# Self-test: fitting a nanobody to a mixed greasy and charged surface

How do you grip a surface that is part grease and part charge? This site on the target, an HPF/RaiA family ribosome-associated protein from Cytophagales, sets that problem. Its helices offer nonpolar side chains with acids and arginines beside them, and its chain ends in a polar loop with one phenylalanine. A binder must bury the grease without stranding a charge. Here the binder is a nanobody, which reaches the site with its three CDR loops.

Target sequence: MKIEFHTEKDANGGKKSADSYIYKIESALEPFREVITHLDAHLSDEDPAHTGVNTKKCKLEIRLENRKPIAVTDQSDTYEKAIDNALIKLTASLNDFG

Starting binder sequence: QVQLQESGGGLVQAGGSLRLSCTVSGRTSGFIILGWFRQAAGKGREFVAAMPWISGRTYHTDSVKGRFTISKDSAKNTMYLQMNSLKPEDTAVYYCAHLRYDPFSRDPFIPTNWGQGTQVTVSS

This is the structural model for those sequences.
């Protein structure tokens, strides 16, 4: 499984935070690592409704051998929560039929 | 849905070995996770082992590590549980199960359907 991790310039507090997020993603997807060929992770800070609340967005997109790609998103008050919730959605999609 | 049929249970003395089989039929996509649970008399079902079908990675509960090995034969659509160094505490009905994965649960392998079970009895 090849992971490409993309953050907005203000999406994390530094290189150690990005390594921590990558580790979290790898650990959460470990049972599926051989069926996932590629994963793109995008972190961004978005506030389209100008609420100042839950502005941290995570988008995960995976490519699977001989199957349609799966993409999920979540938006929360922290990147850690957005990543966790996106991973829950992604594993739920992987658990379903496939 | 996946259909599951266990076999291979029986009576064995402590220290002995058994191999359980689970024949898998119906839809077996590459994302299926299969595993074994067991239920001792008067207790709930507990996790024993899991294996994502395509990858063949194995996960075992601590009390059976080094003694039990989950494996598969893809040509026969069959999953196995090799049980060595059996103890009376291993006495239970063993169930083959289709599992969902939740990485954030304390018990991350969650059964969705089961076979009918096979009795394993380990005598002193």
């Amino acid at each position: 499984m090849k992971i490409e991790f993309h953050t907005e310039k203000d999406a994390n507090g530094g290189k150690k935070s990005a390594d921590s997020y990558i580790y979290k993603i790898e650990s959460a997807l470990e049972p599926f690592r051989e069926v996932i060929t590629h994963l793109d992770a995008h972190l961004s800070d978005e506030d389209p409704a100008h609420t100042g609340v839950n502005t941290k967005k995570c988008k995960l997109e995976i490519r699977l051998e001989n199957r349609k790609p799966i993409a999920v998103t979540d938006q929360s008050d922290t990147y850690e929560k957005a990543i966790d919730n996106a991973l829950i959605k992604l594993t739920a999609s992987l658990n379903d039929f496939g | 849905q996946v259909q599951l049929q266990e076999s291979g249970g029986g009576l064995v003395q402590a220290g002995g070995s058994l191999r359980l089989s689970c024949t898998v039929s119906g839809r077996t996509s590459g994302f299926i996770i299969l595993g074994w649970f067991r239920q001792a008399a008067g207790k709930g079902r507990e996790f024993v082992a899991a294996m994502p079908w395509i990858s063949g990675r194995t996960y075992h509960t601590d009390s059976v590590k080094g003694r039990f090995t989950i494996s598969k034969d893809s040509a026969k659509n069959t999953m196995y549980l090799q049980m060595n160094s059996l103890k009376p505490e291993d006495t239970a009905v063993y169930y083959c199960a289709h599992l969902r994965y939740d990485p954030f649960s304390r018990d991350p392998f969650i059964p969705t359907n089961w076979g009918q079970g096979t009795q394993v009895t380990v005598s002193s």

Everything below is computed, not measured: a structure prediction model's score for the interface, rather than an assay, decides each outcome, and the structures are predicted too. Each variant is compared with the parent, the best design so far.

In the starting model, CDR1 and CDR2 cover the target's F32 and V35, binder R57 pairs with target E30 and E34, and CDR3 lies along A28, T91 and the N95 loop.

## S29Q + F31R

Q: What's the effect of S29Q + F31R on predicted binding to the target?

A: Negative. Both mutations are in CDR1. In the parent, S29 hydrogen-bonds to the backbone of target F97, and F31 packs against target V35, L64, R67 and L94. The variant's model places neither new side chain reliably. A likely reason is that a charged arginine suits this largely nonpolar pocket poorly, especially with target R67 nearby. The pair can't be separated, and the parent stays.

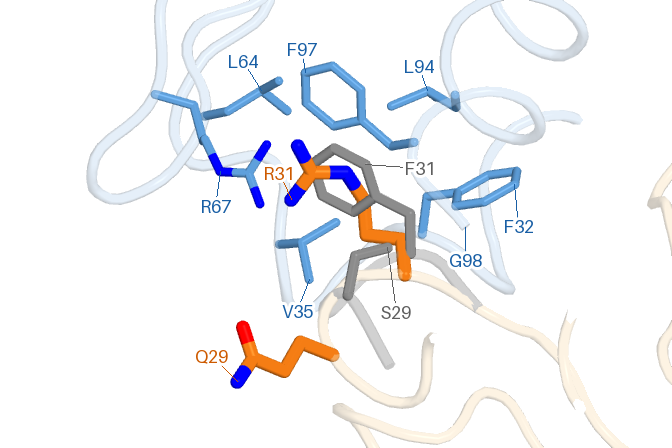
Close-up of S29Q + F31R near target V35, L64, R67, L94 and F97, with the old side chains gray, the new ones orange and the target's residues blue. Here and below, any dashes link polar atoms that lie close in one sampled model; the text follows the consensus of the predictions, so the two can differ.

## F104Y

Q: Does F104Y impair predicted binding of this binder to the target?

A: No; binding is modelled as essentially intact. In CDR3, F104 packs on target D84, L87 and I88. Y104 keeps D84 and I88, loses L87 and gains a hydrogen bond to D84. The polar gain may roughly offset the lost nonpolar contact. With no improvement, the parent stays.

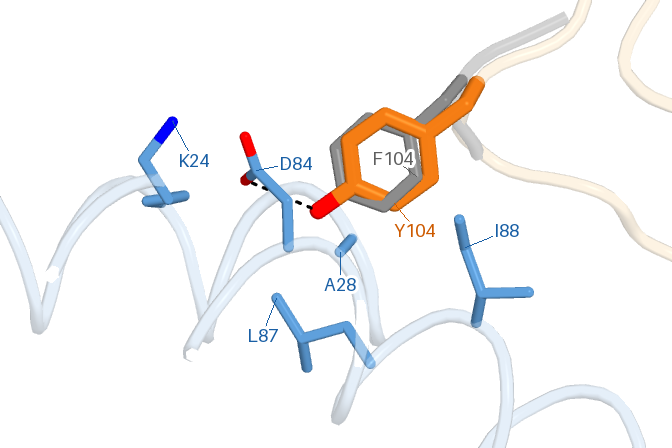
Close-up of F104Y beside target D84, L87 and I88.

## F31L + Y59F + R100Y

Q: Is it true, as my colleague thinks, that the F31L + Y59F + R100Y variant is predicted to bind the target more poorly than the parent?

A: No, it is predicted to bind more strongly, and it becomes the new parent. L31 still packs on target V35, L64 and R67, swapping L94 for F32 and F97. F59, in CDR2, loses tyrosine's hydrogen bond to E30 but still packs on P31. Y100, in CDR3, packs on N95 as R100 did. The pose shifts, and S29 loses its bond to F97. Leucine plausibly suits the pocket because it stays nonpolar, but no single mutation can claim the gain.

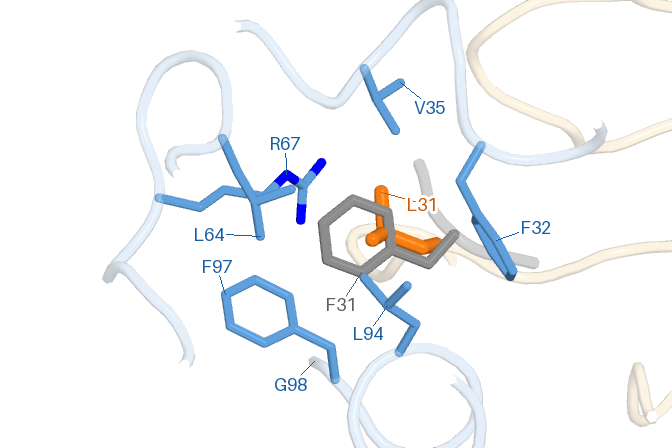
Close-up of F31L among target F32, V35, L64, R67, L94 and F97.

## R57T

Q: With R57T, is predicted binding to the target tightened or loosened?

A: Loosened, by the look of it. R57 in CDR2 forms salt bridges with target E30 and E34, despite the like charge of target R33 close by. T57 makes only a marginal contact with P31. Threonine is uncharged and cannot replace those salt bridges, which probably explains the loss. The parent stays.

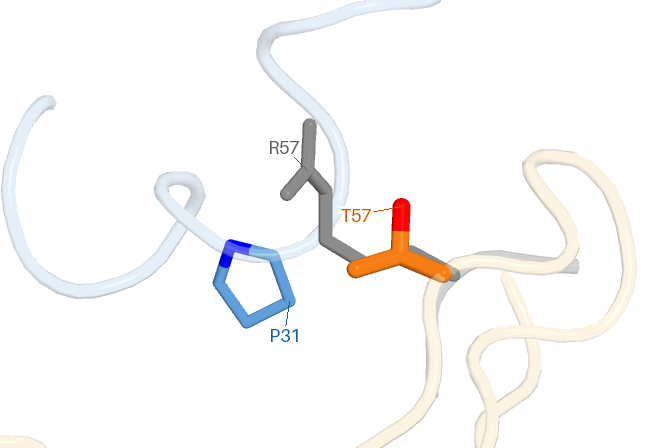
Close-up of R57T near target P31, with the old binder laid onto the new pose.

## R27G + L31M + Y100N

Q: Could R27G + L31M + Y100N cost the binder some of its predicted grip on the target?

A: Yes, the grip is expected to loosen greatly. In CDR1, R27 only grazes target G98, and G27 has no steady contact. M31 keeps V35, L64, R67 and F97 but trades F32 for L94. N100 still packs on N95. So the contacts explain little of so large a drop; losing tyrosine's aromatic ring may contribute. The three changes remain entangled, and the parent stays.

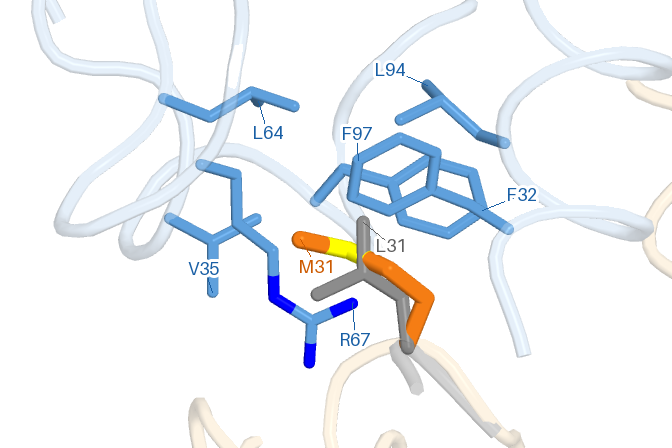
Close-up of L31M among target F32, V35, L64, R67, L94 and F97.

## G30R + F59L

Q: Is the G30R + F59L variant predicted to bind the target more strongly?

A: Yes, it appears to bind more strongly, and it becomes the parent. The contacts don't say why. G30 in CDR1 brushes target R67, F97 and G98, whereas R30 has no steady contact. L59 touches P31 more lightly than F59 did, and L31 loses F32. The pose also shifts, so the benefit belongs to the pair, for reasons unseen.

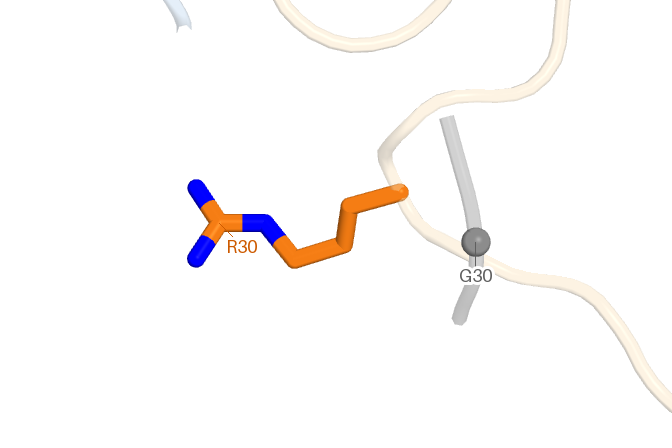
Close-up of G30R, with the old binder laid onto the new pose and no target residue close enough to be drawn.

## I32P + F109H

Q: What's the effect of I32P + F109H on predicted binding to the target?

A: Negative, and strongly so. I32 in CDR1 packs on target G98, and F109 in CDR3 packs on P31. Neither replacement settles into a reliable position in the model. Histidine is more polar than phenylalanine, so it may suit the contact with P31 less well, but proline at 32 could be equally to blame. The parent stays.

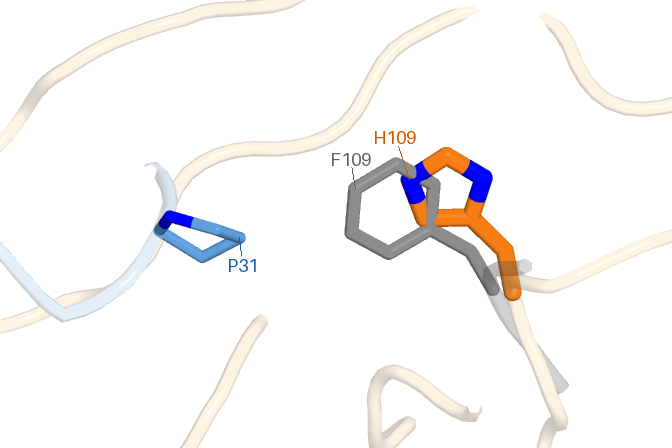
Close-up of F109H near target P31, with the variant laid onto the earlier design's pose.

## L31A + L59F

Q: Does L31A + L59F impair predicted binding of this binder to the target?

A: Yes, binding is predicted to be badly impaired. L31 packs on target V35, R67 and F97; A31 reaches only F32. F59 packs on E30, where L59 had merely grazed P31. Elsewhere, I54 loses V35, and R57 loses its hydrogen bond to the backbone of E30. Alanine is probably too small to fill leucine's place, though L59F may share the blame. The parent stays.

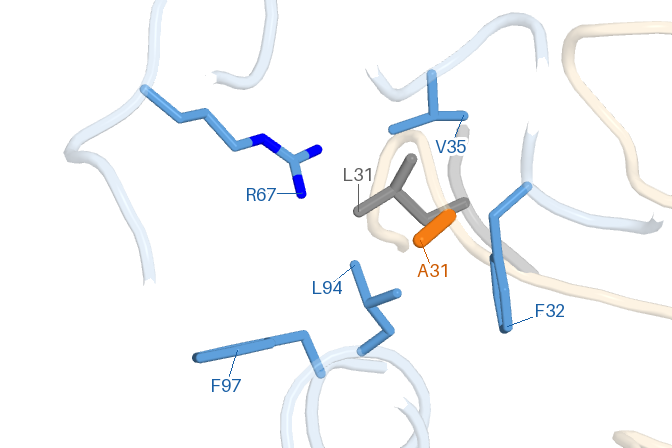
Close-up of L31A among target F32, V35, R67, L94 and F97.

## I33M + L99H

Q: Is it true, as my colleague thinks, that the I33M + L99H variant is predicted to bind the target more poorly than the parent?

A: Yes, your colleague is right, and the predicted drop is large. I33 in CDR1 packs on target F32, while L99 in CDR3 lightly touches N95. The model can't place either new side chain with confidence, so the contacts cannot show which mutation does the harm. The parent stays.

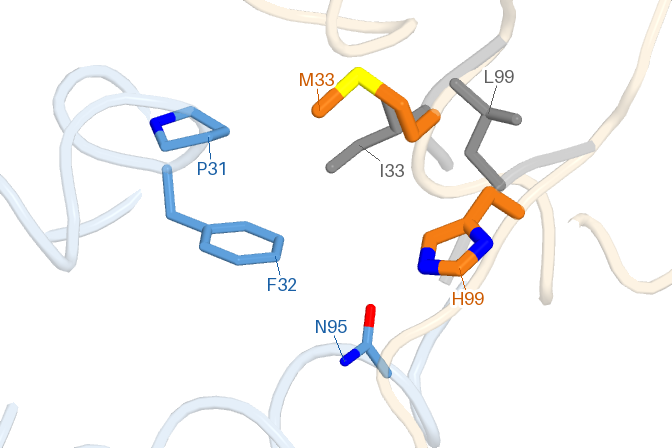
Close-up of I33M + L99H near target P31, F32 and N95, with the variant laid onto the earlier design's pose.

## Y100G

Q: With Y100G, is predicted binding to the target tightened or loosened?

A: Loosened, by the look of it, and by a wide margin. Y100 packs on target N95; G100 has no side chain to do so, and its position is uncertain. This mutation is alone, so the predicted loss belongs to it. The missing aromatic ring is the likeliest reason. The parent stays.

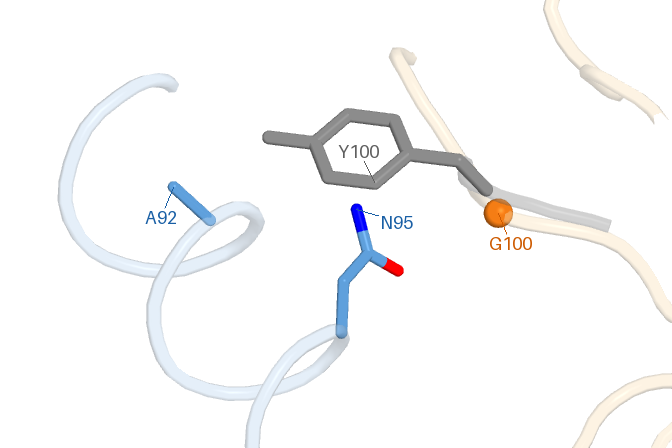
Close-up of Y100G near target A92 and N95.

## L59I

Q: Could L59I cost the binder some of its predicted grip on the target?

A: No, the grip is expected to stay as before. L59 skims target P31, and I59 skims E30 instead. The two side chains are nonpolar and equal in size, and neither is much engaged, so a small effect makes sense. The parent stays.

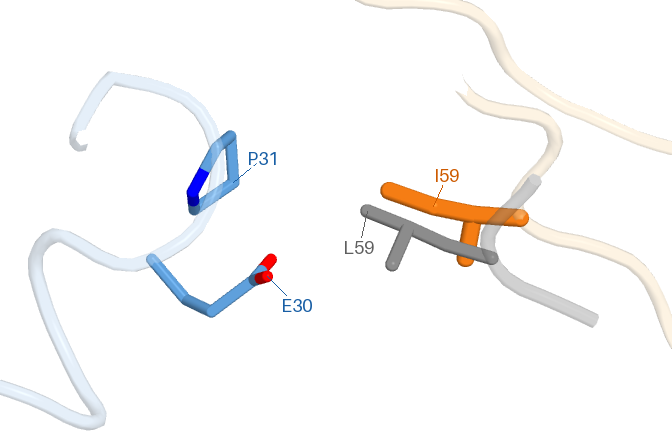
Close-up of L59I near target E30 and P31.

## S29D

Q: Is the S29D variant predicted to bind the target more strongly?

A: Yes, it appears to bind far more strongly, and it becomes the parent. S29's side chain hydrogen-bonds to the backbone of target F97; at D29, the residue's own backbone bonds to R67 instead. Nearby, R30 now packs on D96 and G98, and L31 regains F32. An acidic side chain may simply suit the neighborhood of positively charged R67.

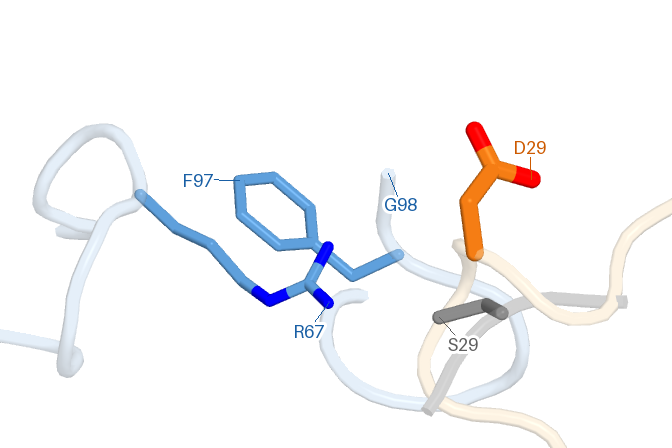
Close-up of S29D near target R67, F97 and G98.

## I33F + P52Q + L59F

Q: What's the effect of I33F + P52Q + L59F on predicted binding to the target?

A: Neutral. F33 packs on target P31 as well as F32, and F59 gains P31, where L59 had no steady contact. Q52 in CDR2 only brushes P31 and V35, while P52 packs on P31. I32 gains D96 and R57 gains P31, but L31 loses F32, I54 loses V35 and S55 loses E34. Gains and losses may roughly cancel. The parent stays.

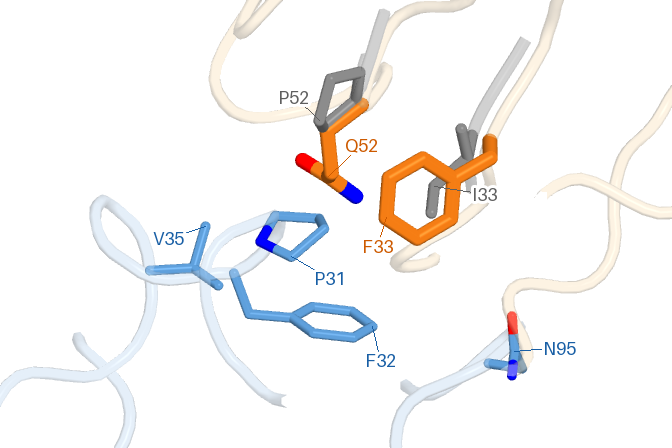
Close-up of I33F + P52Q near target P31, F32, V35 and N95.

## D29F + I32L + Y100R

Q: Does D29F + I32L + Y100R impair predicted binding of this binder to the target?

A: Yes, binding is predicted to be severely impaired. R100 still packs on target N95 and even gains a salt bridge with D96. Yet F29 swaps the backbone hydrogen bond to R67 for packing on G98, and L32 loses a slight touch on D96. R30 loses D96; L31 loses R67 and a backbone bond to D96, gaining only L94. Removing the acid at 29 may hurt, but the three mutations can't be untangled. The parent stays.

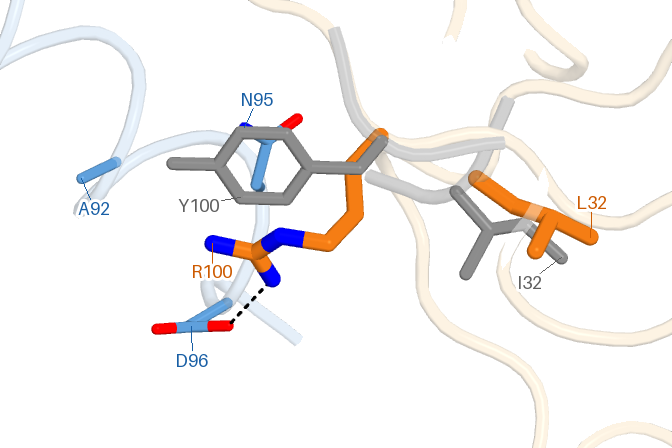
Close-up of I32L + Y100R near target A92, N95 and D96.

## I33F

Q: Is it true, as my colleague thinks, that the I33F variant is predicted to bind the target more poorly than the parent?

A: Yes, your colleague is right, and by a large margin. F33 adds target P31 to I33's contact with F32, but P52 loses P31, and L31 loses R67 and its backbone bond to D96. The larger ring may crowd its neighbors. Together with P52Q and L59F the same mutation was tolerated, so its cost depends on its surroundings. The parent stays.

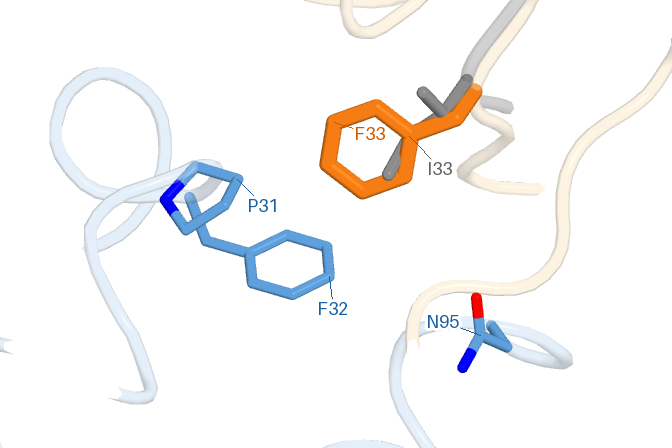
Close-up of I33F near target P31, F32 and N95.

## I33V + P52E

Q: With I33V + P52E, is predicted binding to the target tightened or loosened?

A: Loosened, by the look of it, and heavily. I33 packs on target F32 and P52 on P31, but the model places neither replacement with confidence. A negative charge at 52 probably sits badly near target E30 and E34, though I33V could also contribute. The parent stays.

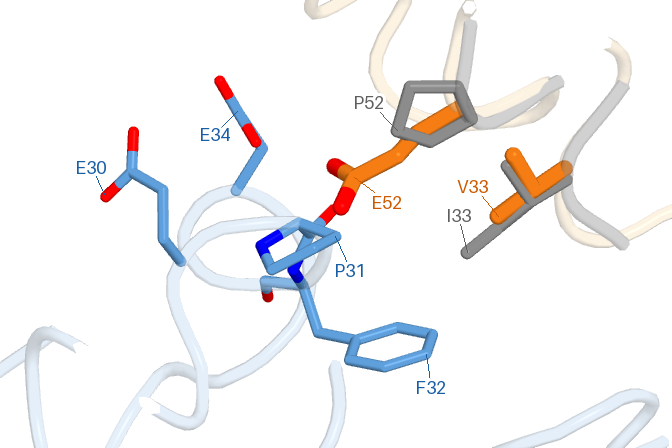
Close-up of I33V + P52E near target E30, P31, F32 and E34, with the variant laid onto the earlier design's pose.

## The best design, and what this target wants

The S29D variant finishes as the overall best, predicted to bind far more strongly than the start. It differs from the start by S29D, G30R, F31L, Y59L and R100Y.

Final binder sequence: QVQLQESGGGLVQAGGSLRLSCTVSGRTDRLIILGWFRQAAGKGREFVAAMPWISGRTLHTDSVKGRFTISKDSAKNTMYLQMNSLKPEDTAVYYCAHLYYDPFSRDPFIPTNWGQGTQVTVSS

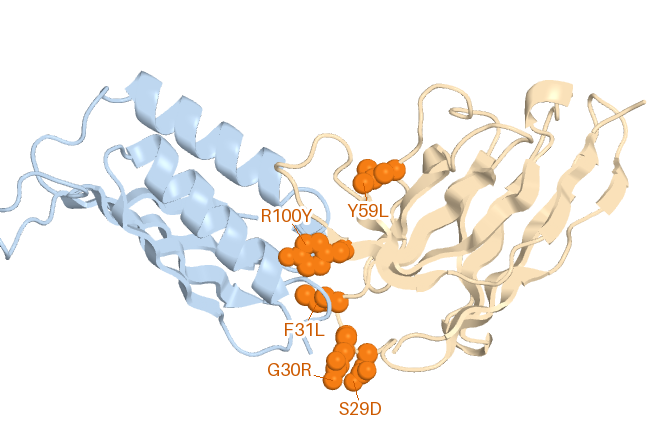
The whole final complex, with the target pale blue, the binder pale orange and the side chains that differ from the start as orange spheres.

The predictions favor a nonpolar core with charges placed at its edges. At binder position 31, they favor leucine against target F32, V35, R67 and F97; arginine, methionine and alanine all appeared in losing combinations. At 33, keep isoleucine against F32: phenylalanine alone was costly, though tolerated in one trio. Proline at 52 suits P31, and glutamate there is a risk near the target's acids.

Keep arginine at 57 to pair with E30 and E34. At 29, aspartate is the clearest single gain. Arginine at 30 arrived with another mutation, so its own value is unproven, although it packs on D96, F97 and G98 in the final model.

In CDR3, keep tyrosine at 100 beside N95; removing its side chain was costly by itself. Position 104 accepts phenylalanine or tyrosine against D84 and I88. Y101 and P103, packed on A28 and T91, were never varied, so their importance is only inferred. Position 59 is forgiving: leucine and isoleucine look equivalent.

Above all, avoid charge in the greasy pocket, avoid shrinking the side chains that fill it, and don't assume that a new contact means a better binder: I33F and Y100R each gained one in variants predicted to be far weaker.